# Charge and Grease Side by Side: Binding a Small Helical Regulator

## The site and the opening contacts

How does a small protein hold a surface that is oily in one place and acidic a few steps away? Oily patches reward side chains that shun water. Acidic ones reward positive charge or hydrogen bonds, and a side chain suited to one can be wasted on the other. That was the problem posed by our target, a helix-turn-helix transcriptional regulator from Lactobacillaceae, a member of a fold family best known for gripping DNA. Everything here, structures and outcomes alike, was computed; nothing was measured at the bench.

Target sequence: MSFKDDIKTLRRQSNLTQEALAQKLHVTRQTVSTWETGKNMPSLETLHALSQLFNISLEKLLFNEEIAMKKDNIVVGLLV

The binder was a 79-residue minibinder.

Starting binder sequence: DIEKKLKELAKRMKKKGFSEKEIKKIVSRLKFLFGYDEKRGKRAVKRFMDSYGMSEEEAWDYILEAYRAELQLKEKKLQ

Predicted complex (target, then binder):
Amino acid sequence: MSFKDDIKTLRRQSNLTQEALAQKLHVTRQTVSTWETGKNMPSLETLHALSQLFNISLEKLLFNEEIAMKKDNIVVGLLV
Amino acid sequence: DIEKKLKELAKRMKKKGFSEKEIKKIVSRLKFLFGYDEKRGKRAVKRFMDSYGMSEEEAWDYILEAYRAELQLKEKKLQ
Repeated sequence: MSFKDDIKTLRRQSNLTQEALAQKLHVTRQTVSTWETGKNMPSLETLHALSQLFNISLEKLLFNEEIAMKKDNIVVGLLV
Repeated sequence: DIEKKLKELAKRMKKKGFSEKEIKKIVSRLKFLFGYDEKRGKRAVKRFMDSYGMSEEEAWDYILEAYRAELQLKEKKLQ
């Protein structure tokens, strides 16, 4: 699955419109649309904000892979 | 193979101005992450190439810079 598709899926699974997501990230709705249509990638700062907003690791966001590498996250790694 | 790719990425980070401390941490993290499955790096790169039409080099640059940004944020929160 492509990265743009994963962003759209995460947004929809969180019951957020593009407008609502944009407000949470302090960007325009049009900017969110560009991420989901493949026109622009999120900035590095925005990428970290997405990780925090969706409560997923940077590894899950970047690689679509969850790895139980850290002691503190071993149970969470198994679930996602 | 993974070791050759990690050496290439380390060289690239050095040219881009990453500190030796940053390079060591990122290489260690990537080695550990991909040690279970060599395809993980290829899948990640393909995800960005497919989504945004970027080159393989540009995709790797984005990934490396994302890790650098994370490291810099963690350092600011520590001591």

On the target, F3, L44, L47, L62 and F63 supplied much of the grease, while D6, E59 and E65 supplied negative charge. The binder answered with three helices. From helix 2, R29 formed a salt bridge with target E59. From helix 3, R47 paired with target D6, and Y52 lay against F3 and M41. From helix 4, Y62 sat over M41, L44 and L47, and Y67 reached L58, E59, L62 and F63. Each round changed the best design so far, which I'll call the incumbent.

## Two arginines and the outer face of helix 4

The first round combined two mutations, R to T at position 29 and R to M at position 47. The pair underperformed the incumbent in silico by a wide margin, so the start stood. R29 had paired with target E59. R47 had paired with D6, hydrogen-bonded to the backbone of L61 and L62, and packed on F3 and N64. With both replaced, the model no longer placed the binder confidently. Neither new side chain carries a charge, which probably mattered, though the round can't divide the blame.

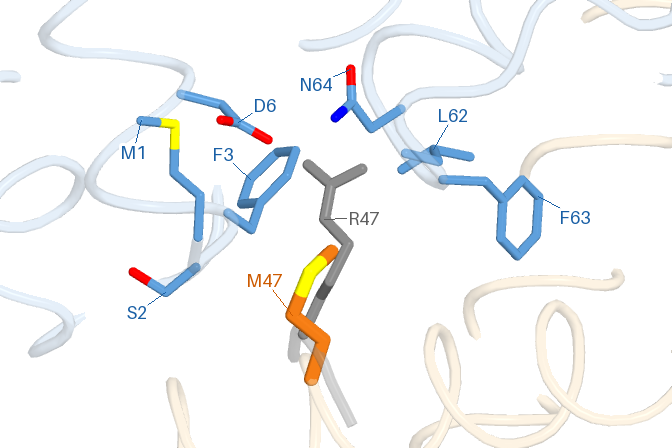
R47M beside target residues F3, D6, L62 and F63, with the old side chain in gray, the new one in orange and the target's residues in blue. These views use one predicted model apiece and draw its polar contacts as dashes; the discussion ignores those that don't recur across predictions.

Next came a single mutation, A to H at position 69 on helix 4. It was predicted to bind better and became the incumbent. The alanine had only grazed target H48, whereas the histidine packed on L44 and E45. R47 also gained a hydrogen bond to the backbone of M1 and a contact with F63. A larger side chain with more surface to offer is the likely reason, and here the credit belongs to one mutation.

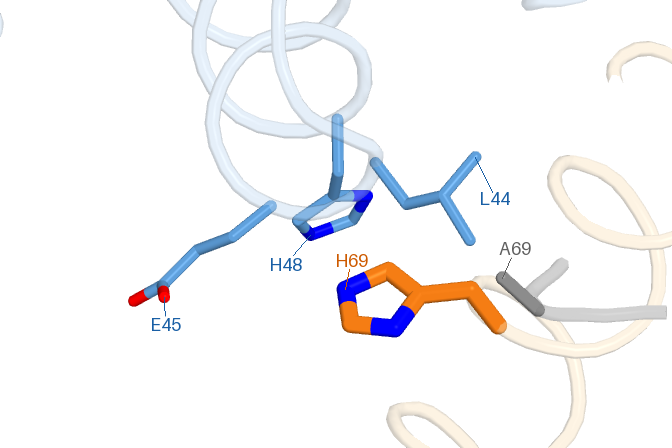
A69H beside target residues L44, E45 and H48.

## The target's first helix and the groove under helix 4

This round paired Y to W at position 36, on helix 2, with S to L at position 51, on helix 3. Predicted affinity fell, and the incumbent stayed. S51 had hydrogen-bonded to the backbone of target F3 and K4; leucine, which cannot form such bonds through its side chain, packed on K4 and G38 instead. W36 lost the tyrosine's contact with target D72. The missing hydrogen bonds may explain part of the drop, but the mutations were not separated.

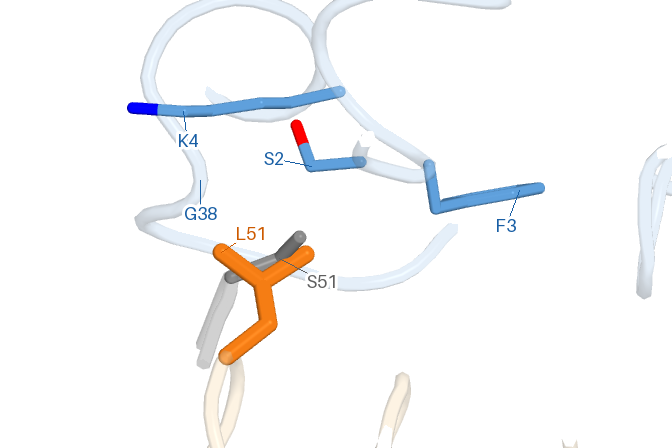
S51L beside target residues F3, K4 and G38.

On helix 4, I to W at position 63 was tried with L to Q at position 73. Together they were expected to hurt binding, and were not kept. Yet W63 still packed on target L62 and F63, as the isoleucine had, and Q73 still touched H48. The one recorded loss was Y67's contact with L62. These contacts leave most of the decline unexplained.

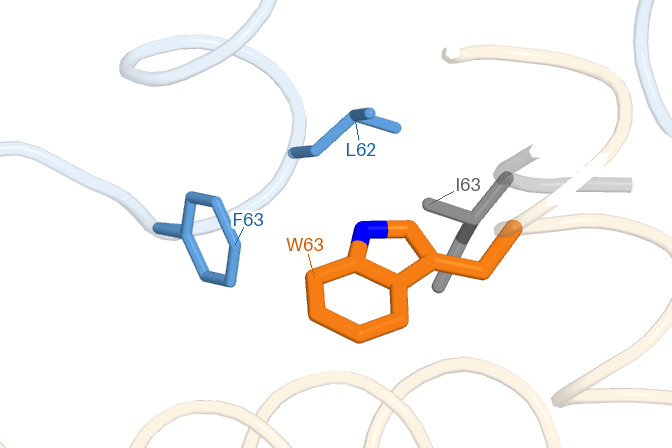
I63W beside target residues L62 and F63.

The following round joined F to E at position 32, on helix 2, and Y to R at position 62, on helix 4. It was predicted to bind worse than the incumbent, which held its place. Y62 had covered M41, L44 and L47 and hydrogen-bonded to the backbone of P42; R62 kept only M41. A charged side chain probably suits those leucines poorly. F32 had no steady contact beforehand, and E32 came only loosely near I67 and A68.

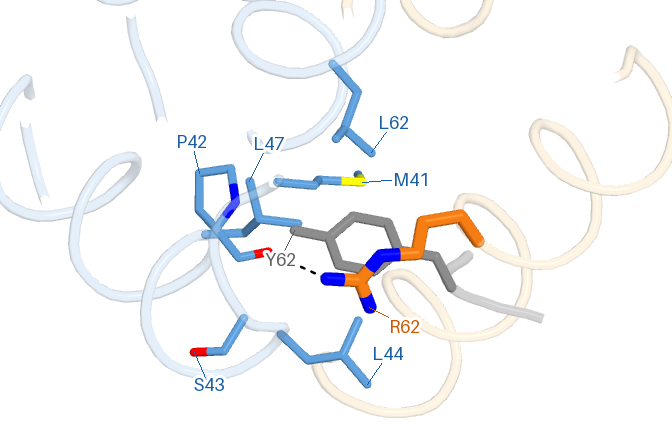
Y62R beside target residues M41, P42, L44 and L47.

## Around F63 and the leucine groove

Y to K at position 36 then went in with A to I at position 44, a helix 3 site facing target F63. Predicted affinity was about level, so the incumbent was retained. I44 still packed on F63, and F48 newly joined it there. Against that, K36 lost D72, R40 lost E65, and R47 let go of F3 and N64. Gains and losses may simply have offset one another.

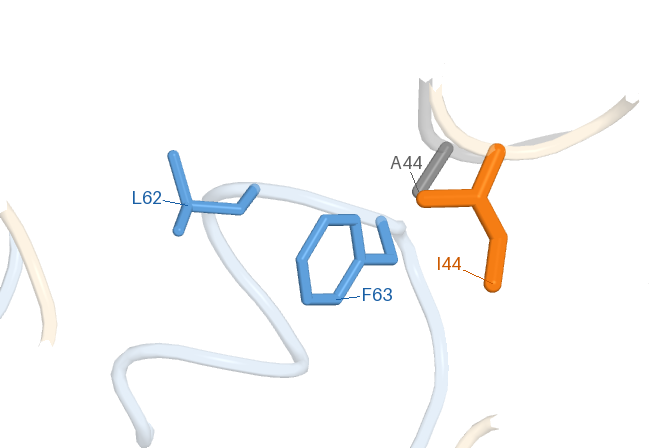
A44I beside target residues L62 and F63.

Two neighbors on helix 4 changed next, Y to L at position 62 and I to L at position 63. The double mutant underperformed in silico and was set aside. L63 kept the isoleucine's contacts with L62 and F63. L62 of the binder, however, held only M41, giving up target L44, L47 and the hydrogen bond to P42's backbone. Leucine is greasy but has neither ring nor hydroxyl, a plausible reason for the loss. Elsewhere, Y67 dropped its hydrogen bond to E59.

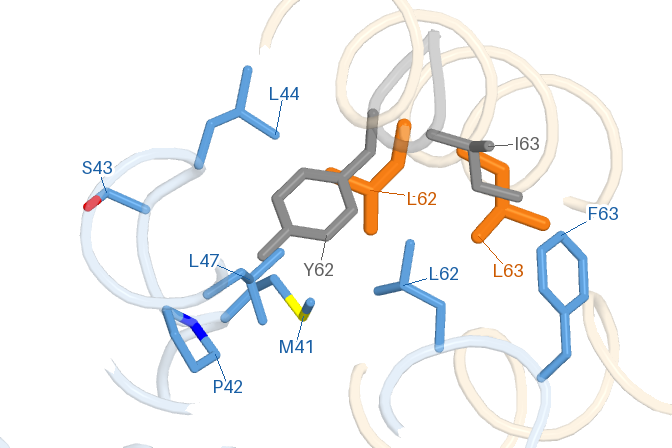
Y62L and I63L beside target residues M41, L44, L47, L62 and F63.

## Between D6 and helix 4

A triple change followed: R to V at position 47, E to D at position 65 and A to G at position 66. It was expected to hurt binding badly, and the incumbent survived. The model lost its confident placement of the binder. R47 had been bonded to D6 and to the backbone of M1, L61 and L62, while binder E65 packed on L44 and A66 on L58 and L62. Valine is short and uncharged, so it cannot replace the pairing with D6, though the other two mutations may have contributed.

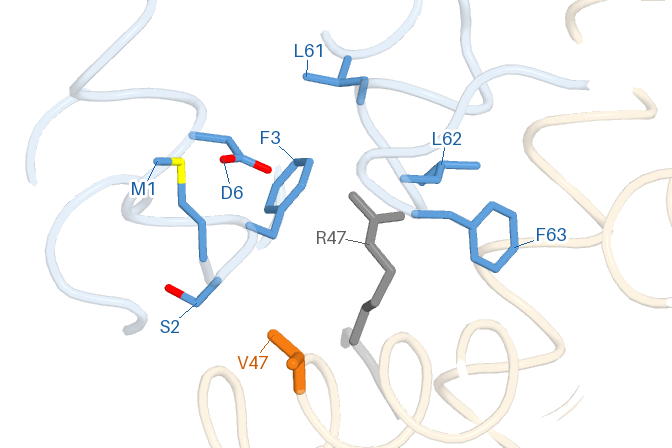
R47V beside target residues F3, D6, L61, L62 and F63.

Position 47 changed again, R to Y, alongside Y to M at position 62. Predicted affinity fell steeply, and neither mutation was carried forward. Again no confident placement remained. Tyrosine offers size and a hydroxyl, but no positive charge for D6, which may be what counted. Y62's contacts with M41, L44, L47 and P42 were at stake too, so the result belongs to the pair.

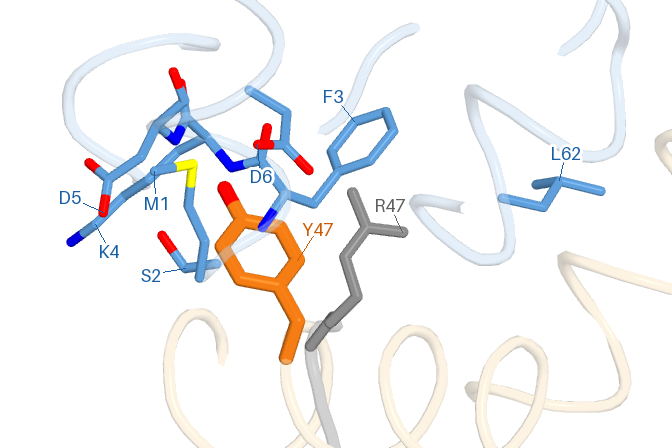
R47Y, laid onto the earlier design's pose, beside target residues F3, D6 and L62.

## The acidic edge and the far corner

R to Y at position 29 was combined with E to L at position 70 and L to M at position 73. The trio was predicted to bind worse, leaving the incumbent unchanged. Y29 exchanged the salt bridge with E59 for a hydrogen bond and also packed on V75. L70 kept L58, and M73 kept H48. Losing opposite charge beside E59 may have cost something, but R40 also lost E65, and Y67 lost its own hydrogen bond to E59.

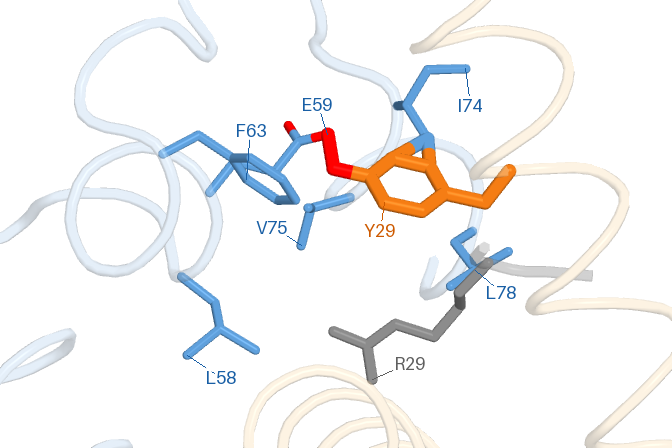
R29Y beside target residues L58, E59, F63 and V75.

Then Y to M at position 52, on helix 3, was paired with I to G at position 63. In silico the pair fell short of the incumbent, which continued. M52 still packed on F3, G38 and M41, but lost N40 and the hydrogen bond to W35's backbone. G63, lacking a side chain, merely brushed L62. Less contact at both sites is a reasonable explanation, with no way to rank the two.

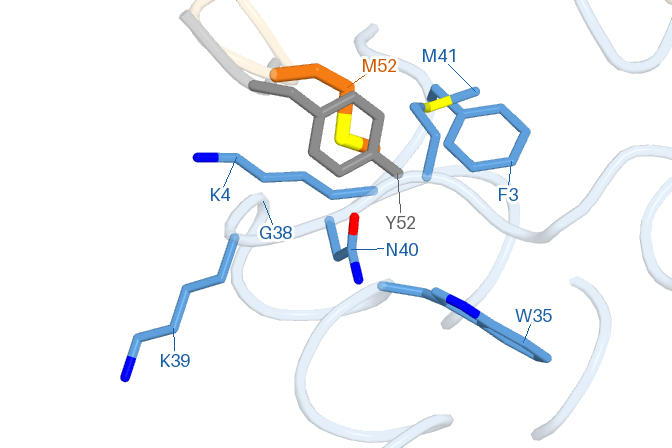
Y52M beside target residues F3, W35, G38, N40 and M41.

Y to F at position 36 came with A to I at position 66, in the middle of helix 4. The combination was expected to hurt, and it was dropped. I66 actually reached more grease, adding L44 and L47 to L58 and L62. Meanwhile Y67 lost L58 and L62, and F36 lost D72. The larger side chain may have displaced useful contacts nearby; more packing at one position did not bring a better prediction.

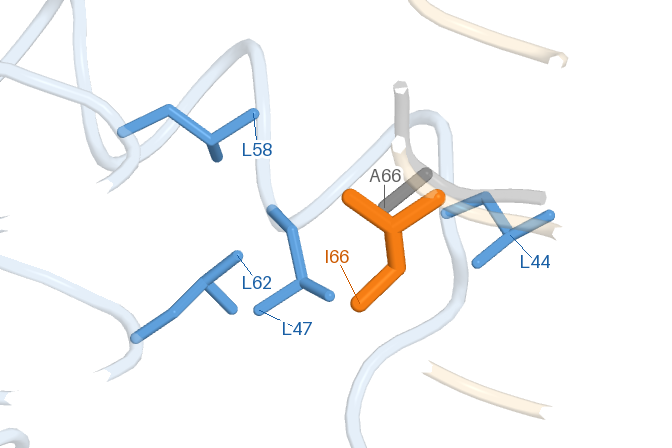
A66I beside target residues L44, L47, L58 and L62.

## Helix 2 and helix 3 over F63

Three mutations arrived together: L to V at position 33, G to L at position 35 and E to D at position 65. The set outperformed the incumbent in silico and replaced it. V33 kept target E59 and F63 but lost target E65. L35 touched nothing steadily, and D65 of the binder held L44 as before. R47 even lost M1's backbone and F63. The contacts do not account for this gain.

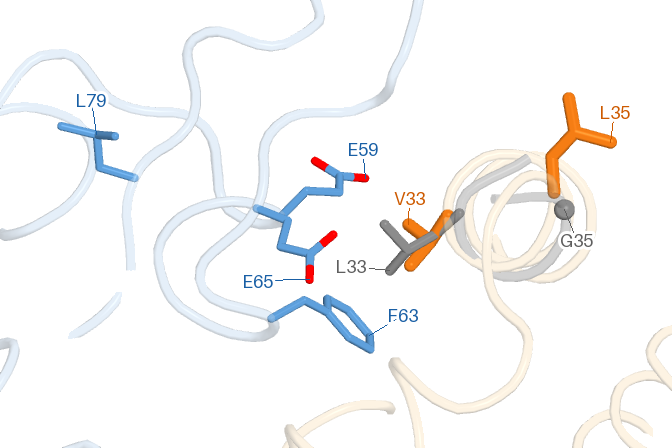
L33V and G35L beside target residues E59, F63 and E65.

D to S at position 1, in a loop, was tried with A to G at position 44. Predicted affinity rose, and this design became the incumbent. Residue 1 had no steady contact before or after. G44 only skimmed L62 and F63, yet R47 gained a backbone-to-backbone hydrogen bond with F3, and F32 and W60 picked up L79 and F63. Removing a side chain at 44 may have eased the fit, but that remains a guess.

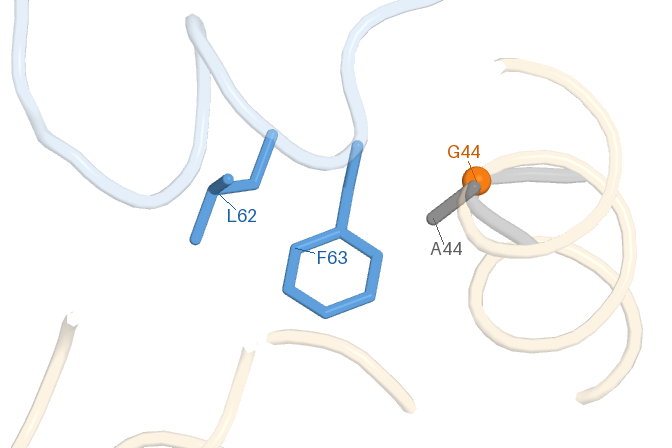
A44G beside target residues L62 and F63.

Two adjacent helix 3 residues changed next, K to G at position 39 and R to L at position 40. They were predicted to bind better and were carried forward. Position 39 had no steady contact either way. R40 had packed on F63; L40 packed on both F63 and E65. Leucine's greasy side chain plausibly suits aromatic F63, although K39G shares the credit.

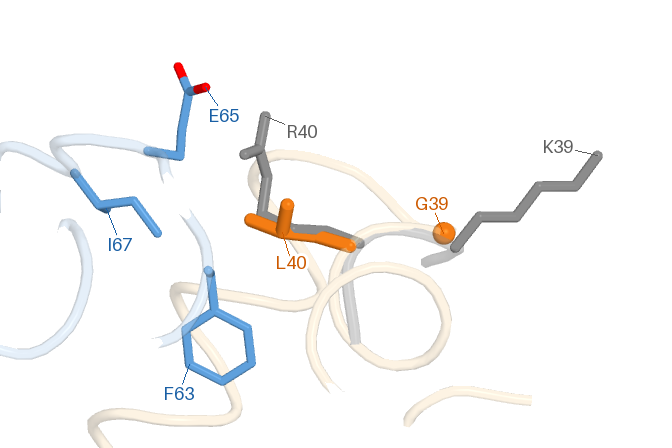
R40L and K39G, with the old binder laid onto the new pose, beside target residues F63, E65 and I67.

V to I at position 33, M to F at position 54 and E to I at position 70 formed the next set. It did far worse in silico, so the incumbent was untouched. Oddly, I33 added E59 to its contacts with F63 and I67, F54 kept M41, and I70 added H48 to L58. Only L30's contact with F63 disappeared, too little to explain so large a drop.

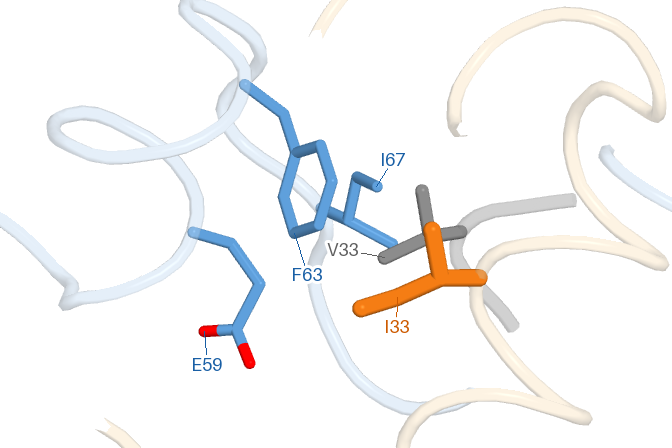
V33I beside target residues E59, F63 and I67.

The next round reversed two earlier changes, L to R at position 40 and G to A at position 44. Predicted affinity fell, and the incumbent kept both newer residues. R40 regained a salt bridge with E65 but lost F63, while A44 packed on F63 again. Greasy contact at 40 may be worth more than that charge pair, though the reversal tested both sites at once.

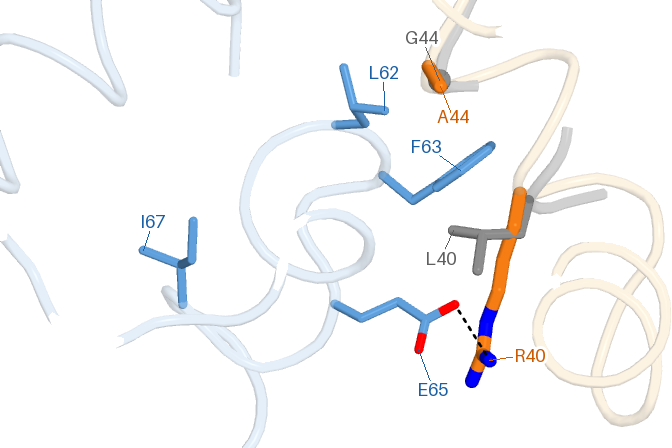
L40R and G44A beside target residues L62, F63, E65 and I67.

On helix 2, L to V at position 30 accompanied K to A at position 31. No real change was predicted, and the incumbent remained. The shorter V30 lost F63, while A31 packed on V75 where the lysine had only skirted L78. One small loss and one small gain would fit a level result.

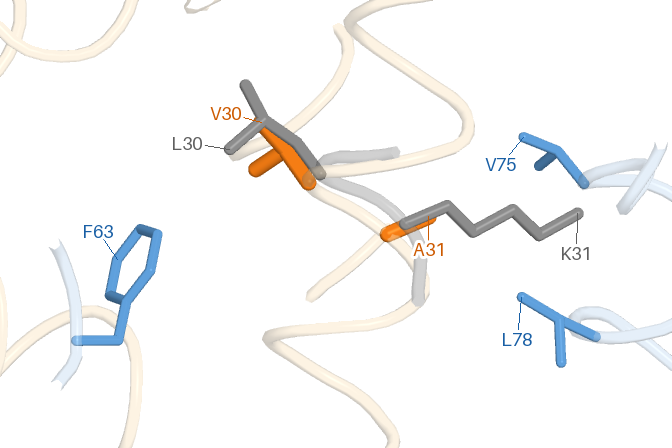
K31A and L30V beside target residues F63, V75 and L78.

Finally, L to Y at position 40 was combined with Y to W at position 67. The pair was predicted to bind far worse and was rejected. Y40 still packed on F63 and added I67, losing E65. W67 kept L58, L62 and F63 but lost both its packing and its hydrogen bond with E59. That lost polar contact may have hurt, but the two mutations cannot be untangled.

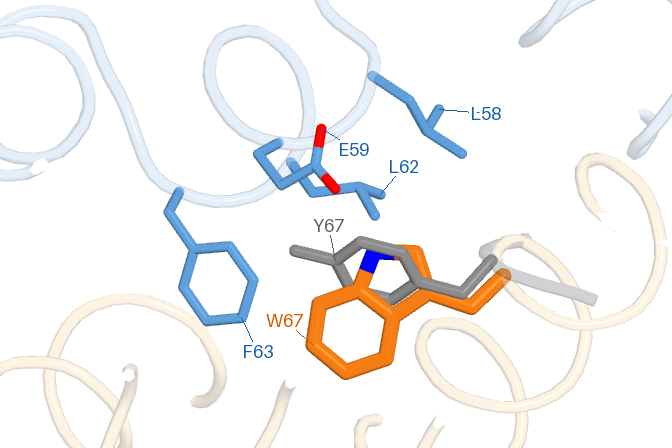
Y67W beside target residues L58, E59, L62 and F63.

## What this target wants

The incumbent left standing was the design that had gained K39G and R40L, predicted to bind far better than the start.

Final binder sequence: SIEKKLKELAKRMKKKGFSEKEIKKIVSRLKFVFLYDEGLGKRGVKRFMDSYGMSEEEAWDYILDAYRHELQLKEKKLQ

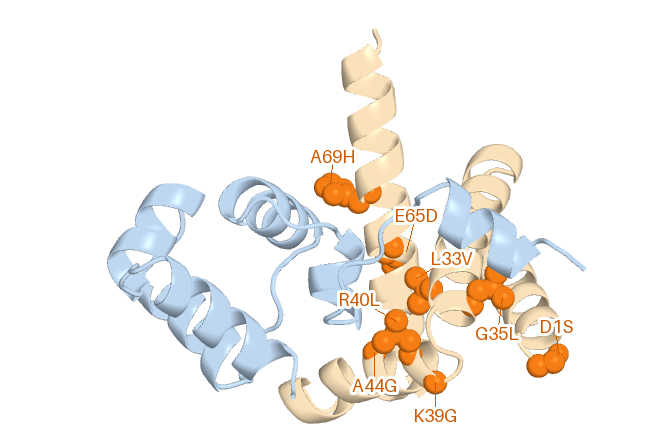
The whole final complex, with the target in pale blue, the binder in pale orange and the side chains that differ from the start as orange spheres.

The predictions favor a positively charged anchor at 47. Methionine, valine and tyrosine there each accompanied a collapse, always with other mutations, and all lacked the charge that pairs with D6. They also favor arginine at 29 facing E59, with less certainty.

Along the groove, the aromatic side chains that can also hydrogen-bond were best left alone: Y62 over M41, L44 and L47, Y52 near F3 and M41, and Y67 between the grease and E59. No replacement at these positions improved a prediction, though none was tested alone. At 51, a small polar serine that bonds to the target's backbone looks preferable to leucine.

Histidine at 69 is the clearest lesson, because it was tested alone. Leucine at 40 looks better than arginine or tyrosine, and glycine at 44 seems to suit the fit near F63, but both came with partners. Alanine at 66 fared better than glycine or isoleucine, again only in combinations.

What should a designer avoid? On this evidence, uncharged side chains opposite D6, charge over the leucine groove, and the assumption that extra contact guarantees a better prediction.